# Tuning a nanobody against a Peribacillus thioredoxin family protein

The target is a thioredoxin family protein from Peribacillus, or possibly one domain of it. The site is a patch of helices and loops that takes in the chain's N-terminus. All structures and outcomes here are computed rather than measured.

Target sequence: MSIHSFSLEQLQQNILDNEIYGIYIYTPICGTCQVASKMLTVVESMLHELKVERIDLNFLPDLANHYKIESVPCFLLFENGTLKERIYAFQSVPDLYTKLNR

Starting nanobody: QVQLVESGGGSVQAGGSLRLSCAASGSTLPPSSMGWYRQAPGKQRELVAAITNSLRAAYADFVKGRFTISRDNAKNTVYLQMNSLKPEDTAVYYCKALLLSSGAPQKIYDYWGQGTQVTVSS

Predicted starting complex, target first:
């Protein structure tokens, strides 16, 4: 049994509390989500100021409507509370690094 | 094409119980998750509970312990057992289904029922 305590309000507060904040949206049965997550992990190791929250969409489904997320995997990058990048295509580690290096 | 039909709403006195049902039809794919939202007059619609097709459930903090969500995958039907009802639970309750396409990336489709009124008198 799994109880997920993350709420949209908590994510919004985290966005405001951090200069750079990322939200990675996935589902467990999404094949490409595993590859995208691994690429993201590599980029996180290079961008020490970036904090990333990984969200299973099944347990926070209103996230998709709120941020107008059309598909998974998806990464949202916020800088000083403002959405700066919306990423659906995880082409390569260098491409992702360039988009997320703030 | 996907239709969600809620039932089981009504009026009860505080401390009472209601069981909501919502059946999904018209989809060739089972919903990835189904759930319940509610909206009281003058308030924003808020999540109550959600359950995945693998029967893993999550609840909003305000209703955990009083409500139980369950799901019958063979019927694509979700249920919300509401116990120990309070006047604050008075709202229209909406069924929601989240469908994900096959393939990559998985497209997100969500569908809403028309709602069922729950009224809890003190």
């Amino acid at each position: 049994m799994s109880i997920h305590s993350f709420s949209l309000e908590q994510l919004q507060q985290n966005i405001l509390d951090n200069e750079i904040y990322g939200i990675y949206i996935y589902t467990p049965i999404c094949g490409t989500c595993q590859v995208a997550s691994k690429m993201l992990t590599v980029v996180e190791s290079m961008l020490h100021e970036l904090k990333v929250e990984r969200i299973d969409l099944n347990f926070l489904p209103d996230l998709a409507n709120h941020y107008k997320i059309e598909s998974v995997p998806c990464f949202l990058l916020f800088e000083n509370g403002t959405l700066k990048e919306r990423i659906y295509a995880f082409q390569s580690v260098p491409d992702l690094y360039t988009k997320l290096n703030r | 094409q996907v239709q969600l039909v809620e039932s089981g709403g009504g009026s009860v006195q505080a401390g009472g119980s209601l069981r909501l049902s919502c059946a999904a039809s018209g989809s060739t794919l089972p919903p990835s998750s189904m759930g319940w939202y509610r909206q009281a007059p003058g308030k924003q619609r808020e999540l109550v509970a959600a359950i995945t097709n693998s029967l893993r459930a999550a609840y909003a903090d305000f209703v955990k312990g009083r409500f139980t969500i369950s799901r019958d995958n063979a019927k694509n039907t979700v249920y919300l057992q509401m116990n120990s009802l309070k006047p604050e639970d008075t709202a229209v309750y909406y069924c929601k289904a989240l469908l994900l396409s096959s393939g990559a990336p998985q497209k997100i489709y969500d569908y809403w029922g028309q709602g069922t009124q729950v009224t809890v008198s003190s």

Numbering runs sequentially along each chain, without an antibody scheme. The site centres on target residues Leu57 to Val72, with a neighbouring stretch from Thr27 to Thr32. Target residues are labelled as such, and all others belong to the binder. Each variant is compared with its parent, the best design so far, and its swaps are kept only where stated.

## Variant 1: S32Y and S33M

Q: How do S32Y and S33M alter the interaction between binder and target?

A: The predicted interaction is diminished. In the parent's CDR1, Ser32 hydrogen-bonds to target Asn58, and Ser33 grazes the same residue. The variant cannot be placed reliably on the target. Two bulky side chains may crowd this spot, though neither can be blamed alone.

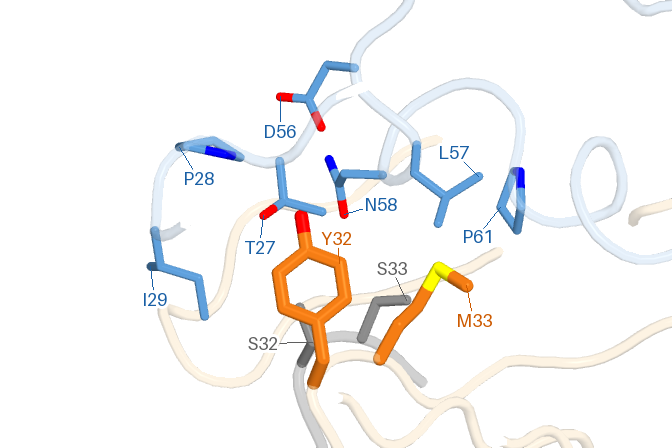
S32Y and S33M near target Leu57, Asn58 and Pro61, with old side chains gray, new ones orange and target residues blue. Only one of the repeated predictions is pictured each time, with dashes for its possible hydrogen bonds; only those that persist from model to model count as bonds in the text.

## Variant 2: R56P

Q: How does R56P change affinity for the target?

A: It lowers the predicted affinity. Arg56 in CDR2 rests against target Phe59, and with proline the binding position becomes uncertain. Proline removes the long side chain and restricts the backbone, either of which could unsettle the loop.

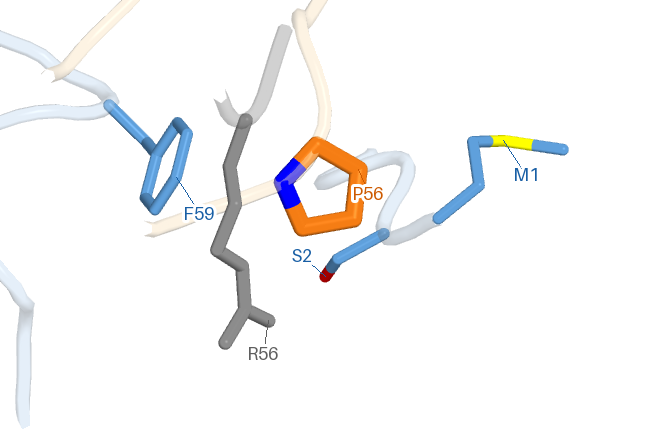
R56P overlaid on the parent's pose, with target Met1, Ser2 and Phe59.

## Variant 3: L29S

Q: Would you expect L29S to help this binder engage the target?

A: No, modelled engagement seems unaffected. Neither leucine nor serine at this CDR1 position touches the target consistently, which probably explains why a switch from hydrophobic to polar matters so little.

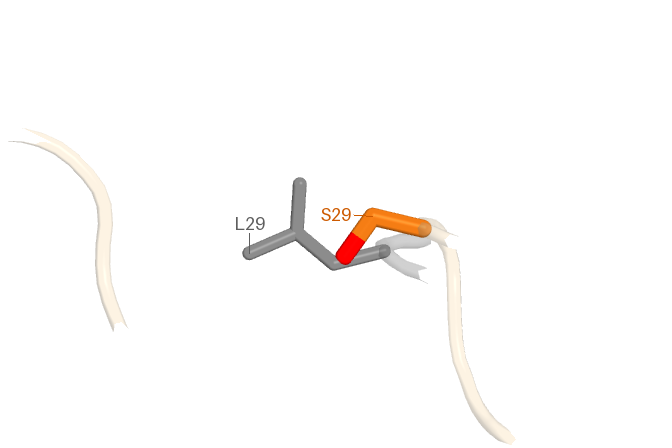
L29S, with no target residue close enough to draw.

## Variant 4: Q106T

Q: What's the verdict on Q106T?

A: Neutral, with predicted binding about the same. Gln106 in CDR3 hydrogen-bonds to target Thr27 and leans on target Cys30. The shorter threonine gives up both, but packs against target Val72 and keeps the backbone hydrogen bond to it. Meanwhile Leu100 picks up target Ile29, and Ala104 leaves target Thr32. The gains may offset the losses, with the backbone pairing holding the loop in place.

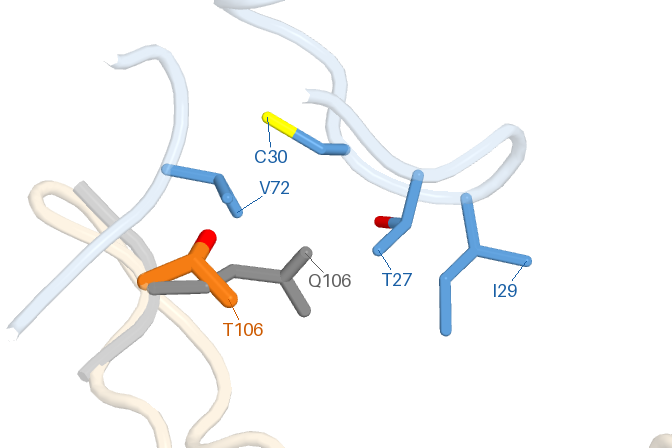
Q106T with target Thr27, Ile29, Cys30 and Val72.

## Variant 5: T52V and K107R

Q: What do T52V and K107R do to the interaction?

A: They leave the computed interaction essentially unaltered. Thr52 in CDR2 lies against target Asn58 and Phe59, while the similarly shaped valine keeps only the first contact. In CDR3, arginine skims target Glu70 and Ser71 just as lysine does. Asp110 also loses its hydrogen bond to target Asn65, at no evident net cost.

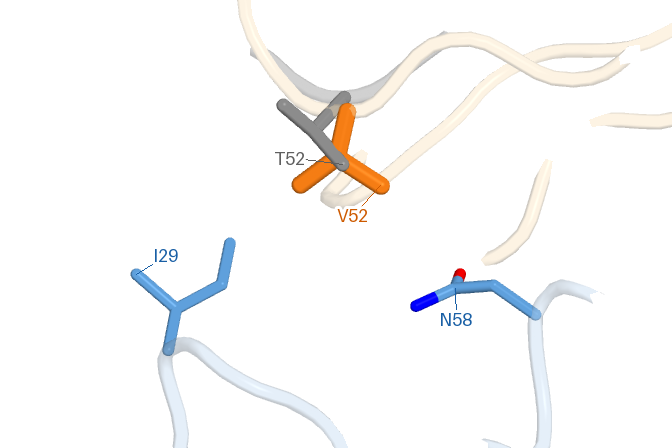
T52V with target Ile29 and Asn58, the parent overlaid on the variant's pose.

## Variant 6: D110L

Q: How does D110L affect affinity?

A: It raises the predicted affinity greatly. Asp110 in CDR3 hydrogen-bonds to target Asn65, whereas leucine packs against both that residue and target Pro61. Elsewhere, Gln106 loses touch with target Cys30. Covering the proline ring with a hydrophobic side chain is plausibly worth more than the hydrogen bond, and removing a negative charge near target Asp62 may also help. This variant becomes the parent.

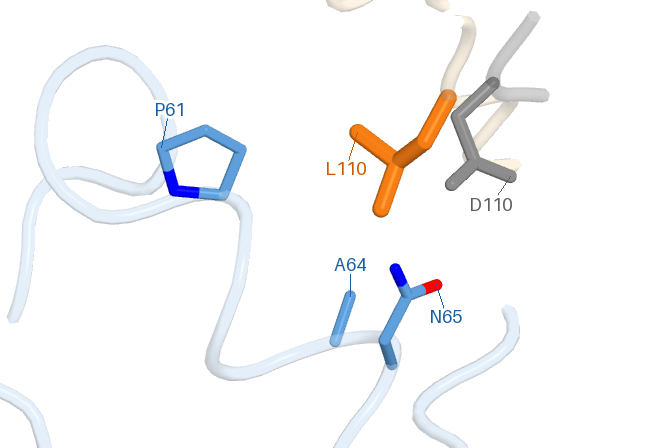
D110L with target Pro61, Ala64 and Asn65.

## Variant 7: L98F and I108R

Q: Would you expect L98F and I108R to help engagement?

A: No, they are predicted to hinder it severely. In the parent's CDR3, Leu98 sits against target Leu57 and Asn58. Ile108 nestles among target Leu57, Ala64, Ile69, Glu70 and Ser71, its backbone hydrogen-bonded to that of target Glu70. The variant finds no dependable pose. A charge in this largely hydrophobic pocket could be costly, as could a bulky ring beside it, but the effects cannot be separated.

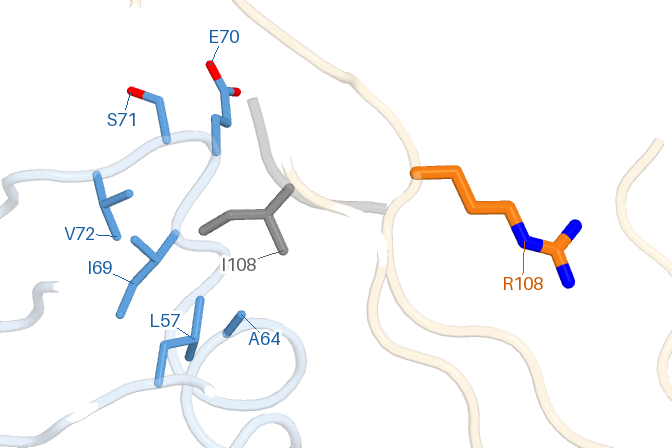
I108R overlaid on the parent's pose, with target Leu57, Ala64, Ile69 and Glu70.

## Variant 8: I108V

Q: What's the verdict on I108V?

A: Unfavourable, with weaker predicted binding. Valine keeps the backbone bond to target Glu70 and the packing against target Leu57, Glu70 and Ser71. Being one carbon shorter, it misses target Ala64 and Ile69. Leu110 now reaches target Ala64, but that apparently does not make up for an underfilled pocket.

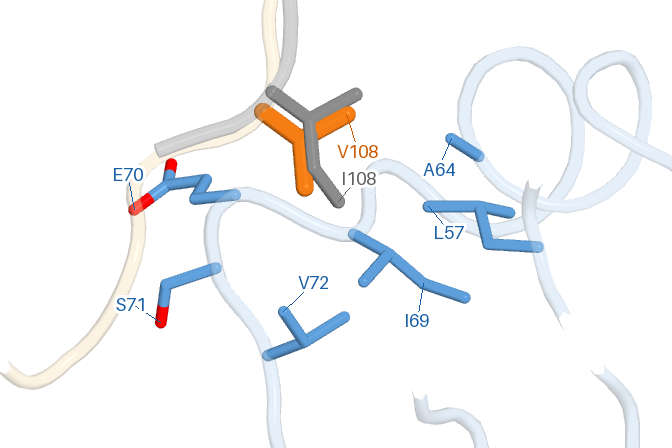
I108V with target Leu57, Ala64, Ile69, Glu70 and Ser71.

## Variant 9: G103S

Q: How does G103S alter the interaction?

A: The modelled interaction stays about the same. This CDR3 position makes no lasting contact as either glycine or serine. Nearby Pro105 slips off target Ser71, suggesting that this contact is dispensable.

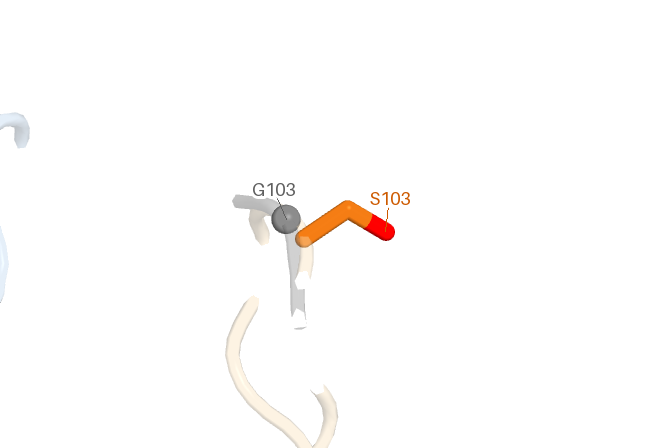
G103S, with no target residue within drawing range.

## Variant 10: S101T

Q: How does S101T change affinity?

A: Predicted affinity is little changed. Serine and threonine both stay clear of the target at this CDR3 position. A backbone hydrogen bond appears between Tyr59 and target Met1, without any evident benefit.

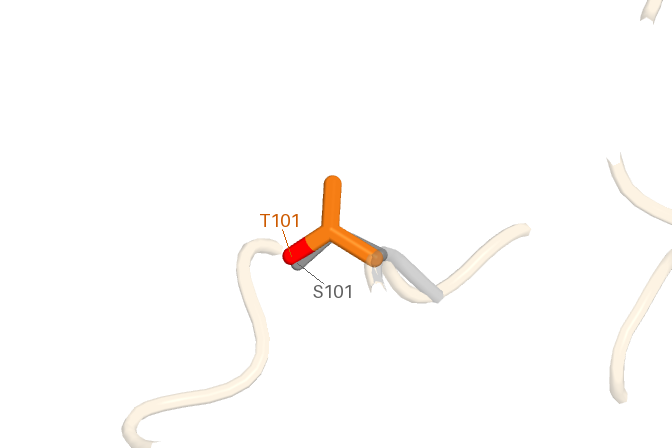
S101T, with no target residue near enough to show.

## Variant 11: S33I

Q: Would you expect S33I to help the binder engage?

A: No, modelled engagement suffers badly. In the current parent, Ser33 packs against target Asn58 and hydrogen-bonds to its backbone. With isoleucine, no convincing complex emerges. The swap removes the hydroxyl and adds bulk, and both probably matter so close to the target's main chain.

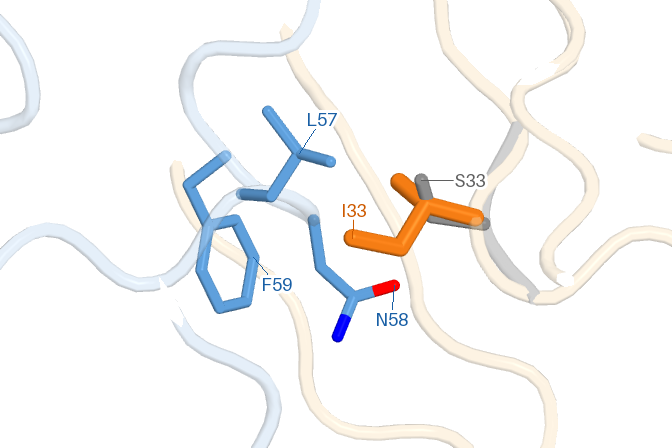
S33I overlaid on the parent's pose, with target Leu57, Asn58 and Phe59.

## Variant 12: K107N

Q: What's the verdict on K107N?

A: Neutral, as computed binding holds steady. Lysine and asparagine both only brush target Glu70 and Ser71. Despite the nearby glutamate, a positive charge here seems to contribute little.

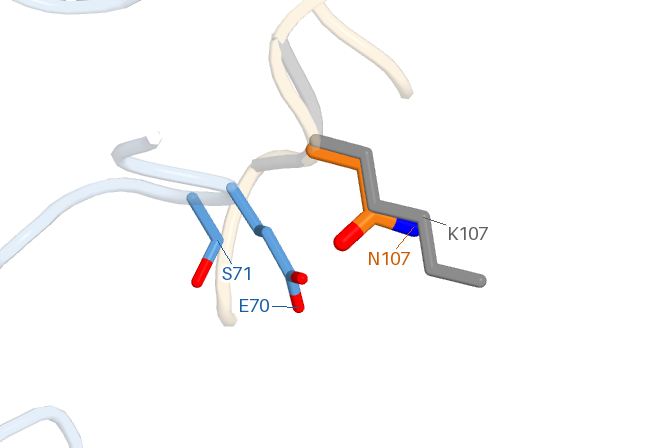
K107N with target Glu70 and Ser71.

## Variant 13: P30I and K96N

Q: How do P30I and K96N alter the interaction?

A: The predicted interaction is enhanced. Position 30 in CDR1 has no regular target contact before or after. Lys96, at the base of CDR3, packs against target Pro61 and forms a salt bridge with target Asp62, while asparagine only grazes the proline.

The framework takes over at target Asp62: Arg45 forms a salt bridge with it, and Tyr37 packs against it and hydrogen-bonds to its backbone. Arg56 loses a salt bridge to target Asp56, and Leu110 leaves target Asn65. The shorter residue at 96 may make room for the new arrangement, but neither swap is tested alone. Both are carried into the new parent.

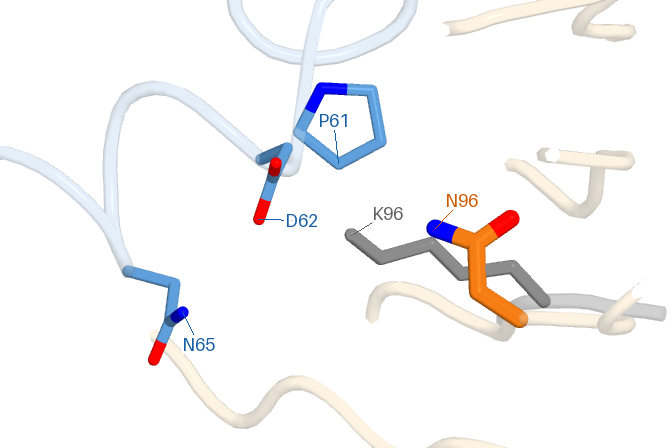
K96N with target Pro61, Asp62 and Asn65.

## Variant 14: S33V

Q: How does S33V change affinity?

A: It sharply lowers the predicted affinity, and the binder's placement becomes unreliable. Valine is smaller than isoleucine, but is still branched and cannot reproduce Ser33's hydrogen bond to the backbone of target Asn58. Even modest hydrophobic bulk seems a poor substitute for that hydroxyl.

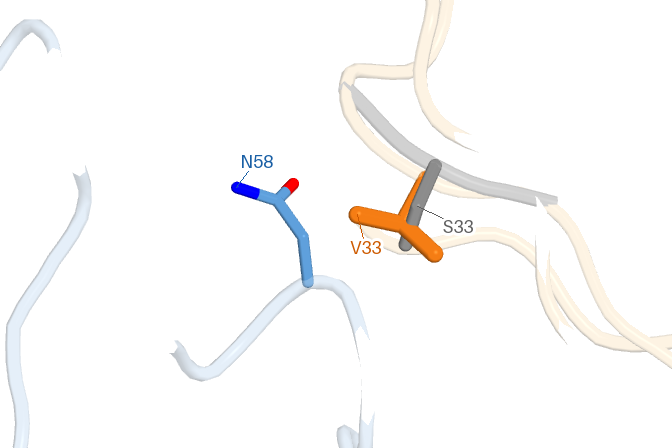
S33V overlaid on the parent's pose, with target Asn58.

## Variant 15: Y59F

Q: Would you expect Y59F to help engagement?

A: No, engagement appears unaffected in the prediction. Tyr59 in CDR2 lightly touches target Met1, Ser2 and His4, and phenylalanine just reaches target Ile3. Both contacts are glancing, so the hydroxyl probably does little work.

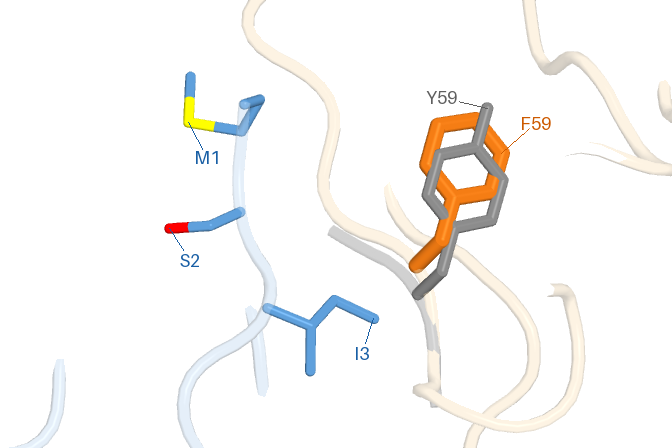
Y59F with target Met1, Ser2 and Ile3.

## Variant 16: S33N and L98Y

Q: What's the verdict on S33N and L98Y?

A: Unfavourable, with much weaker predicted binding and no trustworthy pose. Ser33 and Leu98 both meet target Asn58 in the parent, and Leu98 also covers target Leu57. Asparagine can form hydrogen bonds but is larger than serine, and tyrosine is larger than leucine. Crowding is a reasonable guess, though either swap could be responsible.

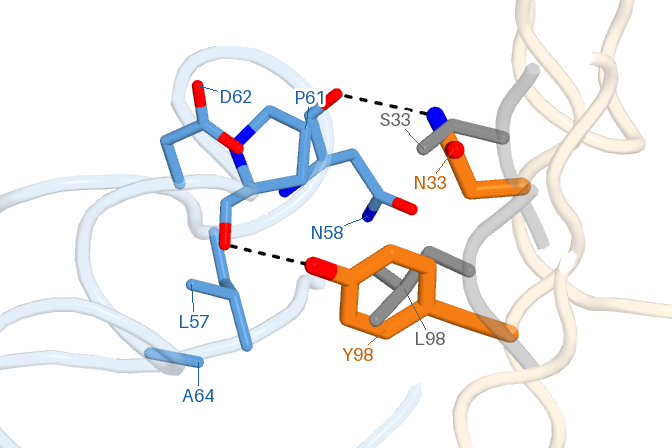
S33N and L98Y with target Leu57, Asn58, Pro61 and Asp62.

## Variant 17: S33Y and Y59T

Q: What do S33Y and Y59T do to the interaction?

A: The computed interaction is greatly diminished, and the binder has no well-defined position. Ser33 fits closely against target Asn58, whereas Tyr59 only skirts the target's N-terminus. The earlier single swaps at 33 make the large ring there the likelier cause, but Y59T is not ruled out.

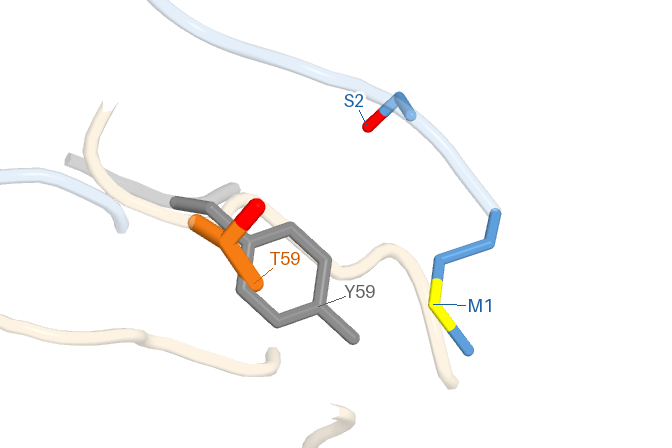
Y59T overlaid on the parent's pose, with target Met1 and Ser2.

## Variant 18: L98Q

Q: How does L98Q change affinity?

A: Predicted affinity falls steeply. Leucine packs against target Leu57 and Asn58. Glutamine keeps the first contact, hydrogen-bonds to target Asn58 and reaches target Pro61, while Gln106 stops packing against target Val72. These contacts alone do not explain so large a drop. Burying a polar amide beside hydrophobic residues may cost more than its hydrogen bond repays.

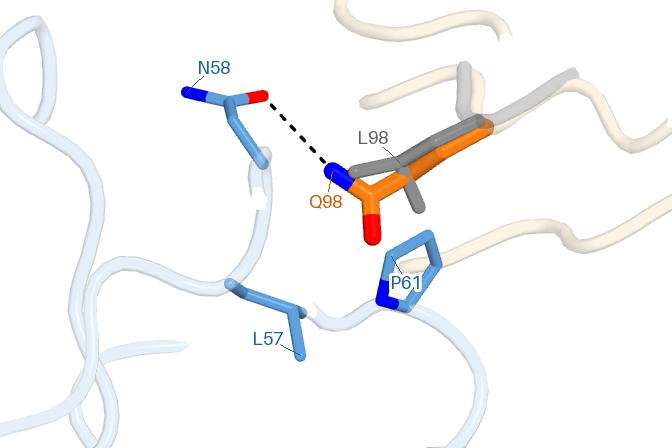
L98Q with target Leu57, Asn58 and Pro61.

## Variant 19: T52L

Q: Would you expect T52L to help this binder engage the target?

A: No, it is predicted to hinder engagement. Leucine touches target Asn58 and Phe59 just as threonine does, so the contacts offer no explanation. Since valine is tolerated alongside K107R, leucine's size or shape is a likelier problem than the missing hydroxyl.

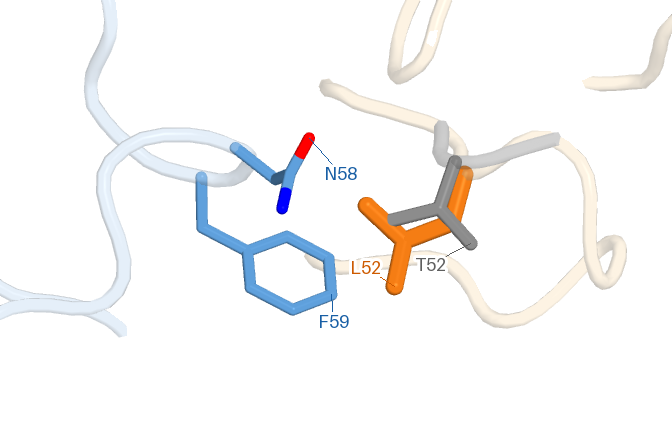
T52L with target Asn58 and Phe59.

## The best design

Variant 13 is the best overall, carrying P30I, K96N and D110L. Its modelled interface is confident, and its predicted binding is far better than that of the starting nanobody.

Final sequence: QVQLVESGGGSVQAGGSLRLSCAASGSTLIPSSMGWYRQAPGKQRELVAAITNSLRAAYADFVKGRFTISRDNAKNTVYLQMNSLKPEDTAVYYCNALLLSSGAPQKIYLYWGQGTQVTVSS

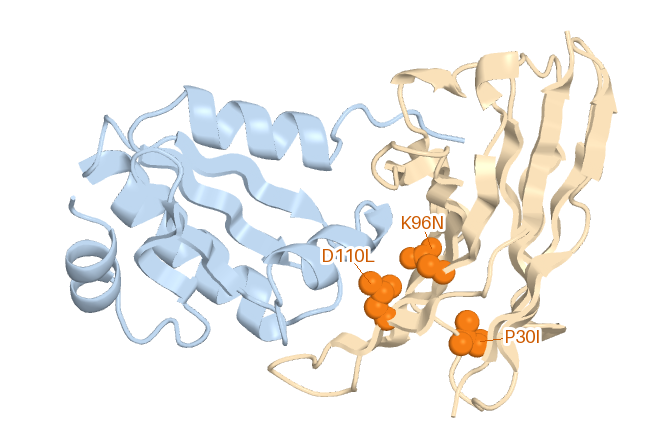
The final complex, with the target pale blue, the binder pale orange and side chains that differ from the start as orange spheres.

## What this target wants

The predictions favour a hydrophobic CDR3 face. Ile108 fills the pocket formed by target Leu57, Ala64 and Ile69, Leu98 covers target Leu57 and Asn58, and Leu110 rests on target Pro61. Backbone hydrogen bonds from positions 106 and 108 to target Val72 and Glu70 secure the loop.

Around target Asn58, they favour small side chains: serines at 32 and 33 for hydrogen bonding, and a compact residue at 52, where threonine also meets target Phe59. Framework residues Tyr37, Arg45 and Trp112 surround target Asp62, an arrangement seen with Asn96 and Ile30 together. Positions 29, 101, 103 and 107 tolerate the swaps tried, as do threonine at 106 and phenylalanine at 59.

The models argue against replacing Ser33, shortening Ile108, or placing glutamine at 98, leucine at 52, proline at 56 or aspartate at 110. Aromatic rings at 32 or 98 and arginine at 108 also look risky, although they appear only in paired swaps.